# Edits to an antibody Fv modelled against ParM

The starting design is an antibody Fv that sits across the C-terminal tail and neighbouring helices of the chromosome segregation protein ParM from Enterobacteriaceae. Every structure and binding outcome described here comes from prediction, and none has been measured.

Target sequence: MNNANMLEDGTEHRLERFSRIQKDALVLLLLCKEKGTAIVPFTRLLGFINSVPDCQVVAESNLRKSLKTLQQNGYVWKYRNKNDLTVSFELTSSGELQATSFRVRRLEAWGQADE

Starting design: VH: QVQLVQSGAEVKKPGSSVKVSCKASGGTFSKLTISWVRQAPGQGLEYLGWINNKYDRIKYNEKFKGRVTITADKSTSTAYMELSSLRSEDTAVYYCARIATYSRNRPYFSYWGQGTMVTVSS VL: DVVMTQSPLSLPVTLGQPASISCRSSQSEIAILFYGGFYWFQQRPGQSPRRLIYKISDRDSGVPDRFSGSGSGTDFTLKISRVEAEDVGVYYCMQKLPGSSTFGQGTKLEIK

This is the structural model for those sequences.
């Protein structure tokens, strides 16, 4: 029994649906981890998600809400630096599995991968 | 192994259309993404668009919007690219290719057709 | 418009010496990998293009390990550690993004 959500409250807490911002945040965290940065500051995530062309600008408040939901459902860890109060995020094991699935689906949908 | 075999060379007059075929063999056509690329004589590669047969999704290079039509016939495992309102500047070798970044089935392979020369002249 | 600049356009190299080809994109490494892919292709004289590198740095099967790809920020590089006679041809970088895929202009590699 390694599902923290089940152990914590006796019921399974999992998102059945993900917003676009939630999917994008998970995939960006995965890519950062692959490039050697597993713990990513919020401001850097906000910069990355808004650096992508052809996407609607993501407001800071919307990204904060999306990451809060992801954290509450066990997909990311949240860290706060006590000195300067910067907030950073890291994928959990469940978050990494989900991010991998979203990345594969995105690549397939955009003609970058196939079966 | 997957092979992409294209239709033969064509000579066309300005203002007409050309339809190049690309037959896939040795693989599962219904799951492939087929890209189209052209190369004018002595020039570099130019991207035209792609079709994904699993999701029935098509994307075009905006430069060619309205002139390029990409289709597929799953029953014959054949993709097609049609270019209309031909001009002399459309004289090029036209390629179909699989340029997938990631495959669920390893190893990961990329394939190019042999090319189809399309000559547009009066 | 996504802009990609490839340099040099002509690259004469002495046999056995290293070669380096650069592409600069208006898009960062993370942005390109997020949506799609970044590739290097080789086109030998009279042949169809052949993919060498995908995902910036991953070699295709059968590609010699003297070929390597890298990227940092908006800068991407293909290196050949020791050029051989069979390496003659034109090399293209490519970024494949939704609705906006672009090849570099090409680099003609020749043996001096």
């Amino acid at each position: 029994m390694n599902n923290a959500n089940m152990l914590e409250d006796g019921t399974e807490h999992r998102l059945e649906r993900f917003s676009r911002i939630q999917k994008d945040a998970l995939v960006l965290l995965l890519l950062c981890k692959e490039k050697g940065t597993a713990i990513v500051p919020f401001t850097r995530l906000l910069g990355f998600i808004n650096s992508v062309p052809d996407c609607q600008v993501v407001a800071e408040s919307n990204l904060r809400k999306s990451l809060k939901t992801l954290q509450q459902n066990g997909y990311v860890w949240k860290y706060r630096n006590k000195n300067d109060l910067t907030v950073s995020f890291e994928l959990t094991s469940s978050g990494e599995l989900q991010a991998t699935s979203f990345r594969v689906r995105r690549l397939e949908a955009w003609g970058q991968a196939d079966e | 192994q997957v092979q992409l075999v294209q239709s033969g060379a064509e000579v066309k007059k300005p203002g007409s259309s050309v339809k190049v075929s690309c037959k896939a063999s040795g693989g599962t056509f219904s799951k492939l993404t087929i890209s189209w690329v052209r190369q004018a004589p002595g020039q570099g590669l130019e991207y035209l668009g792609w079709i994904n047969n699993k999701y029935d999704r098509i994307k075009y290079n905006e430069k060619f919007k309205g002139r390029v039509t990409i289709t597929a016939d799953k029953s014959t495992s054949t993709a097609y690219m049609e270019l209309s309102s031909l001009r002399s500047e459309d004289t090029a070798v036209y390629y179909c290719a699989r340029i997938a970044t990631y495959s669920r089935n390893r190893p990961y392979f990329s394939y190019w057709g042999q090319g189809t020369m399309v000559t547009v002249s009066s | 418009d996504v802009v990609m600049t490839q340099s040099p356009l002509s690259l004469p190299v002495t046999l056995g010496q290293p070669a380096s080809i650069s592409c600069r994109s208006s898009q960062s490494e993370i942005a390109i990998l997020f949506y799609g892919g970044f590739y290097w292709f080789q086109q030998r004289p009279g042949q169809s293009p052949r993919r060498l590198i995908y995902k910036i740095s991953d070699r295709d099967s059968g590609v010699p390990d003297r070929f390597s790809g890298s990227g940092s920020g908006t800068d991407f590089t293909l290196k050949i550690s020791r050029v051989e006679a069979e390496d003659v041809g034109v090399y293209y970088c490519m970024q494949k993004l939704p609705g906006s895929s672009t090849f570099g202009q090409g680099t003609k590699l020749e043996i001096k």

Binder residues are marked HC (heavy chain) or LC (light chain) and numbered sequentially along each chain. Unmarked residues belong to the target.

The heavy chain holds the acidic tail: HC K54 pairs with E108 and E115, HC R98 pairs with D114, and HC T101 and HC Y102 form backbone hydrogen bonds with Q112. HC W50 rests against W110 and G111. The first light-chain loop, CDR-L1, covers a largely hydrophobic patch that includes V27, L28, L31, F48 and V52. This design is the initial baseline, which any better variant replaces.

## HC N52H with LC K55E, K96N and P98K

Together these edits give a predicted gain. In CDR-L2, LC E55 turns a like-charge approach to R103 into a salt bridge, although it lies near E34. In CDR-L3, LC K98 keeps the proline's contact with W110 and adds a salt bridge to D54, while LC N96 stays against Q112 but gives up a hydrogen bond to G111. HC H52, like its predecessor, only grazes the target. Better charge matching is a plausible cause, and all four edits enter the baseline.

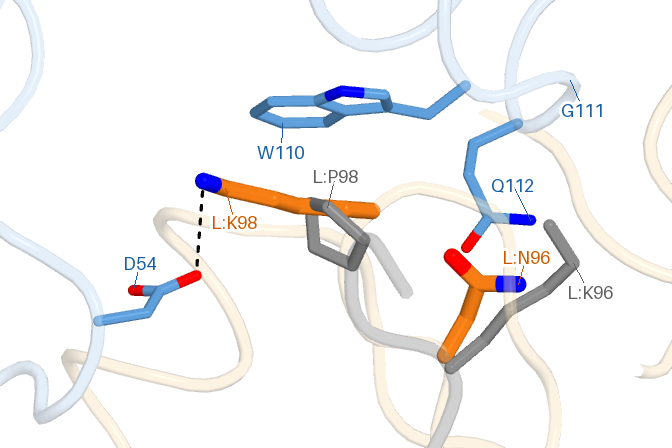
LC K96N and P98K beside D54, W110, G111 and Q112, with old side chains gray, new ones orange and target residues blue. Dashes in these pictures mark polar contacts in a single prediction; the text goes by what most predictions agree on, which may be fewer bonds.

## HC R98N and A100H

This pair of CDR-H3 edits scores below the baseline. HC H100 remains against Q112 and adds a hydrogen bond to the G111 backbone, but HC N98 loses the arginine's salt bridge to D114, and LC N96 leaves Q112. The new bond probably cannot repay those losses.

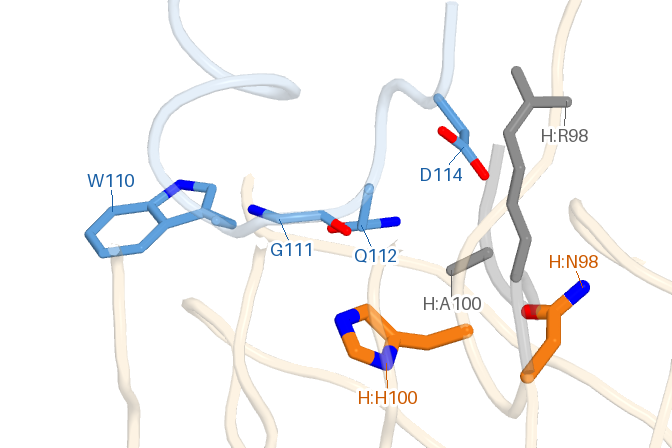
HC A100H and R98N with W110, G111, Q112 and D114.

## HC R57W and Y102W with LC N96L

The resulting variant is expected to be a weaker binder. HC W57 adds E108 to the arginine's contact with A109, HC W102 preserves the tyrosine's contacts with V104, L107, Q112 and A113, and LC L96 still meets Q112. The contacts do not explain the decline.

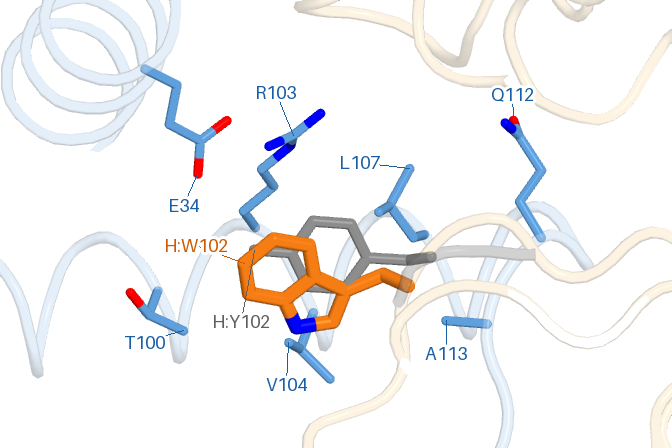
HC Y102W among V104, L107, Q112 and A113.

## HC R98F and Y102E with LC L33V and I56L

These edits bring a large predicted loss. The variant cannot be placed reliably, so only the old contacts offer clues. HC R98F removes the charge paired with D114, HC Y102E puts an acid where a ring lay against V104 and L107, and LC L33V shortens a side chain touching L31 and K35. Any of these could contribute, whereas LC I56 only brushes K35 in the baseline.

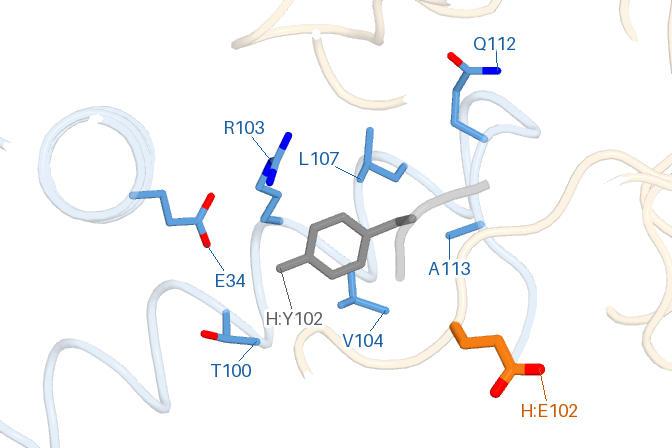
HC Y102E, laid onto the baseline pose, near V104, L107, Q112 and A113.

## HC K31Y, K54N and A100H with LC A31L

This combination scores far below the baseline. HC N54 forfeits the salt bridge to E115, HC Y31 remains marginal, and HC H100 meets Q112 as alanine does. LC L31 gains packing against V52 and P53, but other CDR-L1 contacts with K35 and W110 disappear. Removing two lysines near the acidic tail may be the main cost.

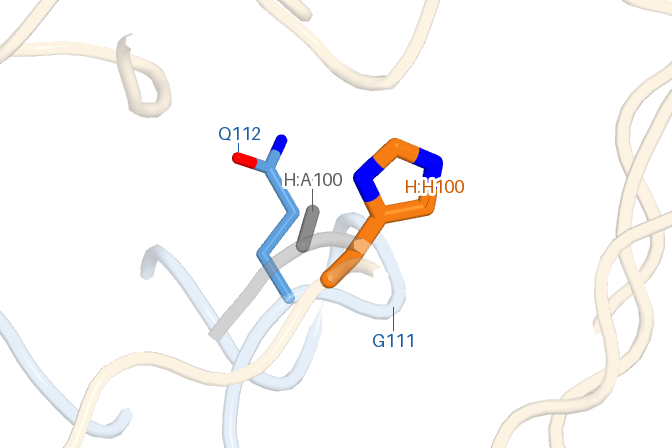
HC A100H next to G111 and Q112.

## HC Y102L with LC I30P

The two edits are jointly predicted to be harmful. HC L102 makes no stable contact, whereas tyrosine lies against V104, L107 and A113 and bonds to the Q112 backbone. LC P30 retains the contact with F48. The lost CDR-H3 packing seems the likelier cause, though proline may also strain CDR-L1.

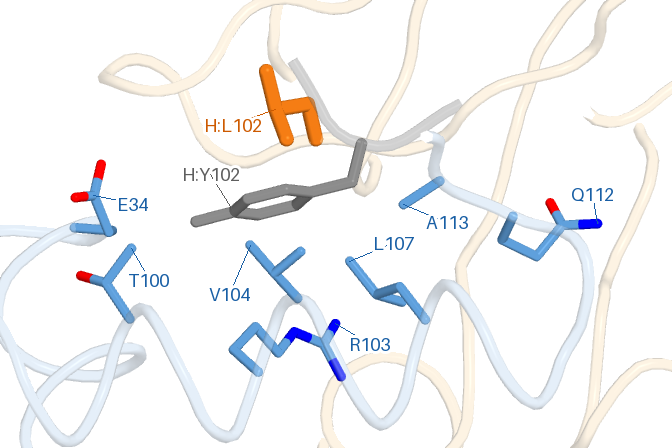
HC Y102L with V104, L107, Q112 and A113.

## HC H52I and Y108H with LC G37H and K98L

A predicted loss follows from this set. HC I52 gains contact with G111 and LC H37 with L107 and Q112, while HC position 108 stays off the target. LC L98 keeps W110 but loses the D54 salt bridge, and LC L33 leaves K35. With such mixed changes, no single cause emerges.

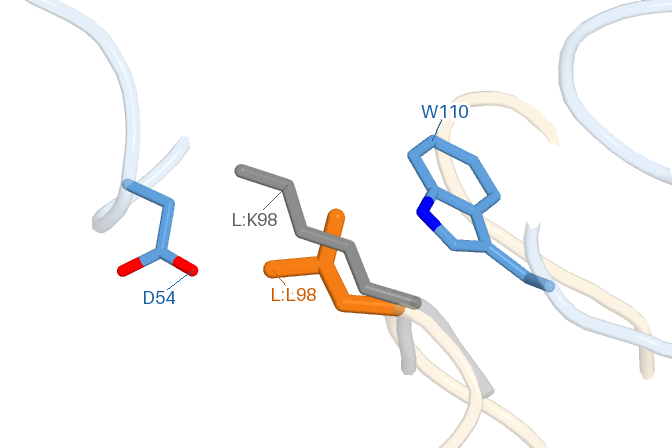
LC K98L beside D54 and W110.

## HC K54L with LC L33E and G37D

This variant is expected to be a much weaker binder. No dependable pose emerges. The edits remove the lysine paired with E115, replace a leucine lying against L31 and K35 with an acid, and add another acid at a glycine without stable contacts. Lost attraction to the tail and the cost of burying charge are both reasonable explanations.

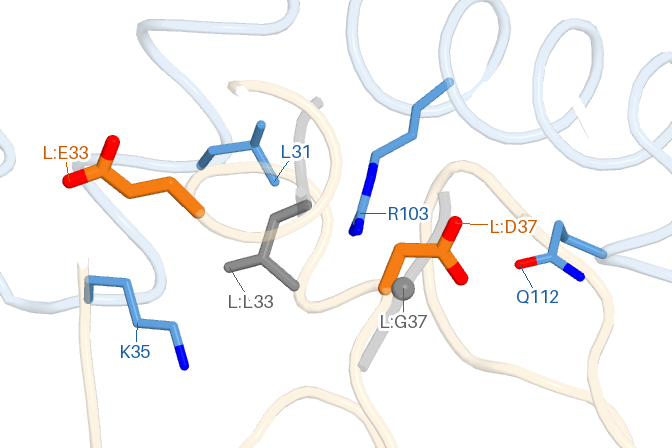
LC L33E and G37D, laid onto the baseline pose, with L31, K35, R103 and Q112.

## HC Y108V with LC I30Y and G36P

Together these are predicted to be very harmful. LC Y30 extends beyond F48 to G47 and S51, LC P36 remains peripheral, and HC position 108 again makes no stable contact. Elsewhere, LC L33 loses L31 and its backbone bond to R103, and HC Y102 loses V104. The edits may disturb the loops that position these residues.

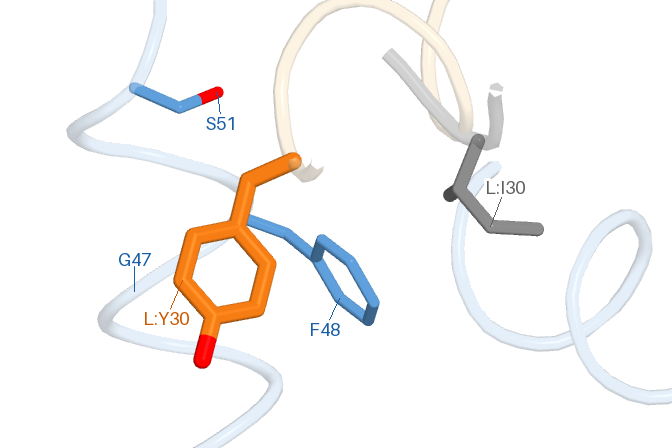
LC I30Y near G47, F48 and S51, with the old binder laid onto the new pose.

## LC Y35F and K98M

This pair scores above the baseline and is carried forward. LC F35 keeps V52 and exchanges W110 for P53, while LC M98 stays against W110 without the lysine's salt bridge to D54. HC H52 also gains a hydrogen bond to the A113 backbone. The salt bridge thus appears dispensable here, perhaps because both new side chains suit their nonpolar neighbours.

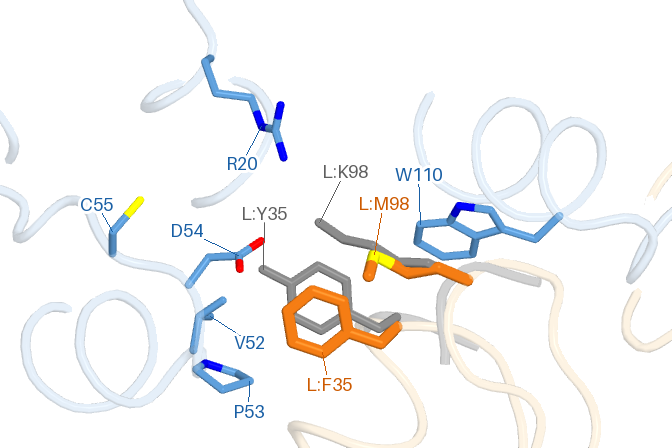
LC Y35F and K98M with V52, P53, D54 and W110.

## HC N53L with LC F35R and M98K

The three edits are predicted to be helpful as a set, and they join the baseline. LC R35 keeps V52 and trades P53 for a salt bridge to D54, which the restored LC K98 also engages while touching W110. HC position 53 has no stable contact before or after. HC R104 gains a backbone bond to D114, and HC N105 takes over V104 from HC Y102. Long basic side chains plausibly suit this site by combining packing with a charged tip, though no edit is isolated.

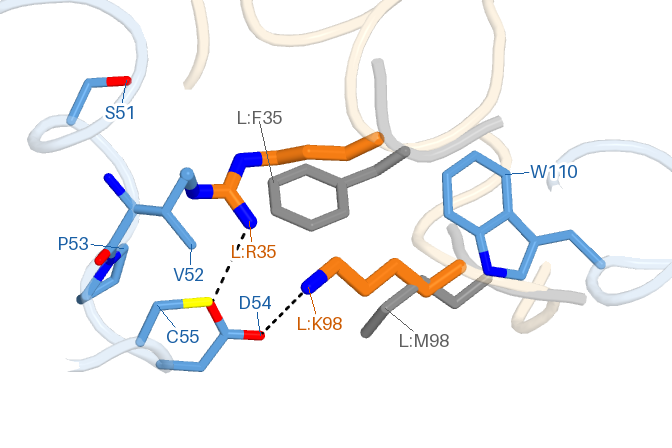
LC F35R and M98K around V52, P53, D54 and W110.

## LC L33W and F34L

These adjacent edits produce a predicted loss. LC W33 keeps L31, leaves K35 and reaches V27, L30 and R103. LC L34 gains a backbone bond to R106 but lacks the phenylalanine's contact with L31. Heavy-chain contacts with A109 and V104 also vanish, suggesting that the rearranged loop compromises the fit elsewhere.

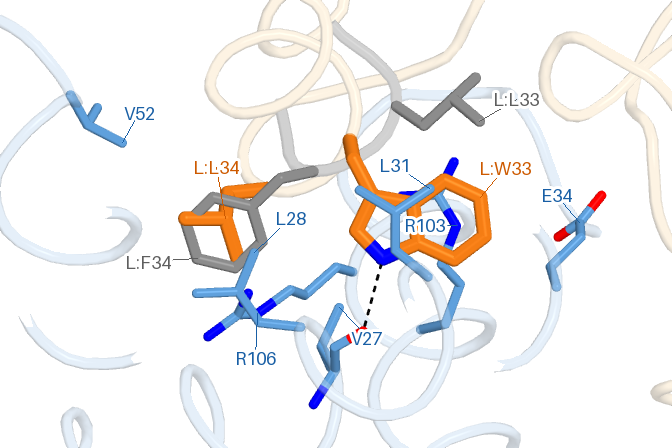
LC F34L and L33W among V27, L28, L31, R103 and R106.

## HC T33I, T101P and Y102H with LC K98Y

With these edits the design scores far below the baseline. The pose shifts, and the backbone bonds from HC positions 33, 101 and 102 to Q112 or D114 disappear. HC I33 and HC P101 now meet W110, and HC H102 only skims L107. LC Y98 exchanges D54 and W110 for a backbone bond to Q112, while HC K31 releases E115. Proline, which lacks an amide hydrogen and restricts the backbone, may help disrupt the pairing with the tail.

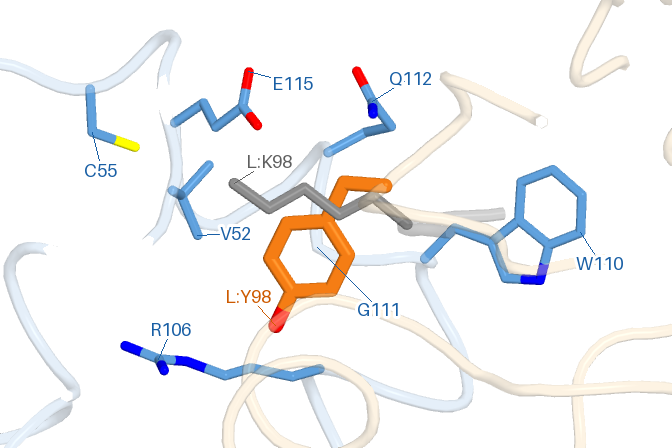
LC K98Y with W110, G111 and Q112.

## HC Y102L with LC R35Y

This pair is expected to make a far weaker binder. HC L102 keeps the backbone bond to Q112 but loses the one to D114, along with packing against L107 and A113. LC Y35 touches V52 and W110 but cannot form the arginine's salt bridge to D54. Weakening both sites at once may explain the size of the loss.

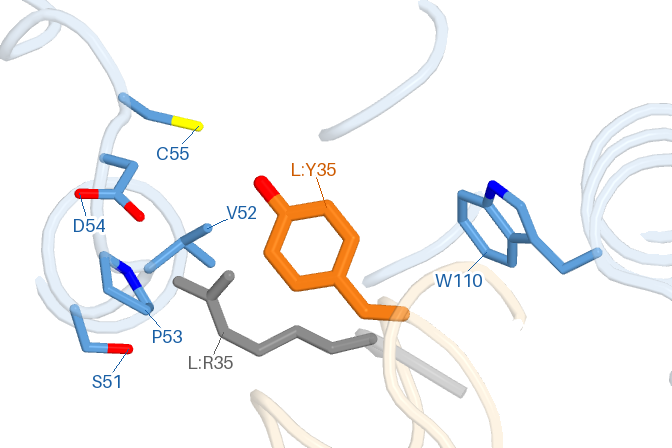
LC R35Y beside V52, D54 and W110.

## The resulting design

The best design overall carries HC N52H and N53L with LC Y35R, K55E, K96N and P98K. Its interface is confidently modelled, and it is expected to be a much stronger binder than the start.

Final design: VH: QVQLVQSGAEVKKPGSSVKVSCKASGGTFSKLTISWVRQAPGQGLEYLGWIHLKYDRIKYNEKFKGRVTITADKSTSTAYMELSSLRSEDTAVYYCARIATYSRNRPYFSYWGQGTMVTVSS VL: DVVMTQSPLSLPVTLGQPASISCRSSQSEIAILFRGGFYWFQQRPGQSPRRLIYEISDRDSGVPDRFSGSGSGTDFTLKISRVEAEDVGVYYCMQNLKGSSTFGQGTKLEIK

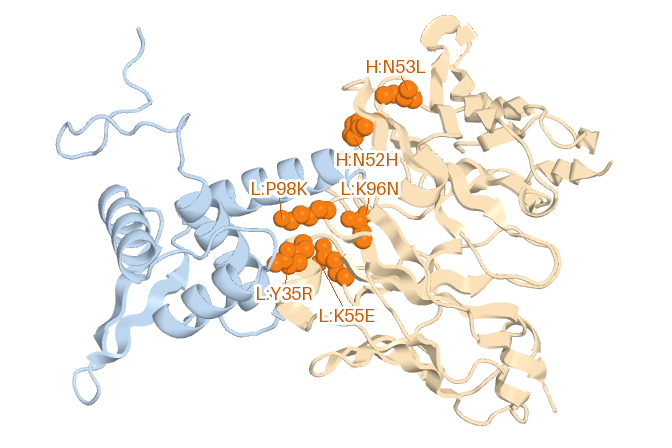
The whole final complex, with the target pale blue, the binder pale orange and side chains that differ from the start as orange spheres.

## What the predictions favor

Along the tail, the predictions favor basic residues at HC 31, 54 and 98, facing D114 and E115, together with backbone hydrogen bonds from HC 33, 101, 102 and 104. Tyrosine is preferred at HC 102, against L107 and A113: every variant replacing it scores lower, although each also contains other edits.

On the light chain, they favor hydrophobic LC I30, L33 and F34 over the helical patch, an acid at LC 55 opposite R103, and long basic side chains at LC 35 and 98 that reach D54 while lying against V52 and W110. Methionine also appears acceptable at LC 98.

They disfavor stripping positive charge from around the tail, adding acids near the hydrophobic patch, and introducing prolines into CDR-L1 or CDR-H3. Larger side chains often add local contacts, but those alone are a poor guide to a predicted gain.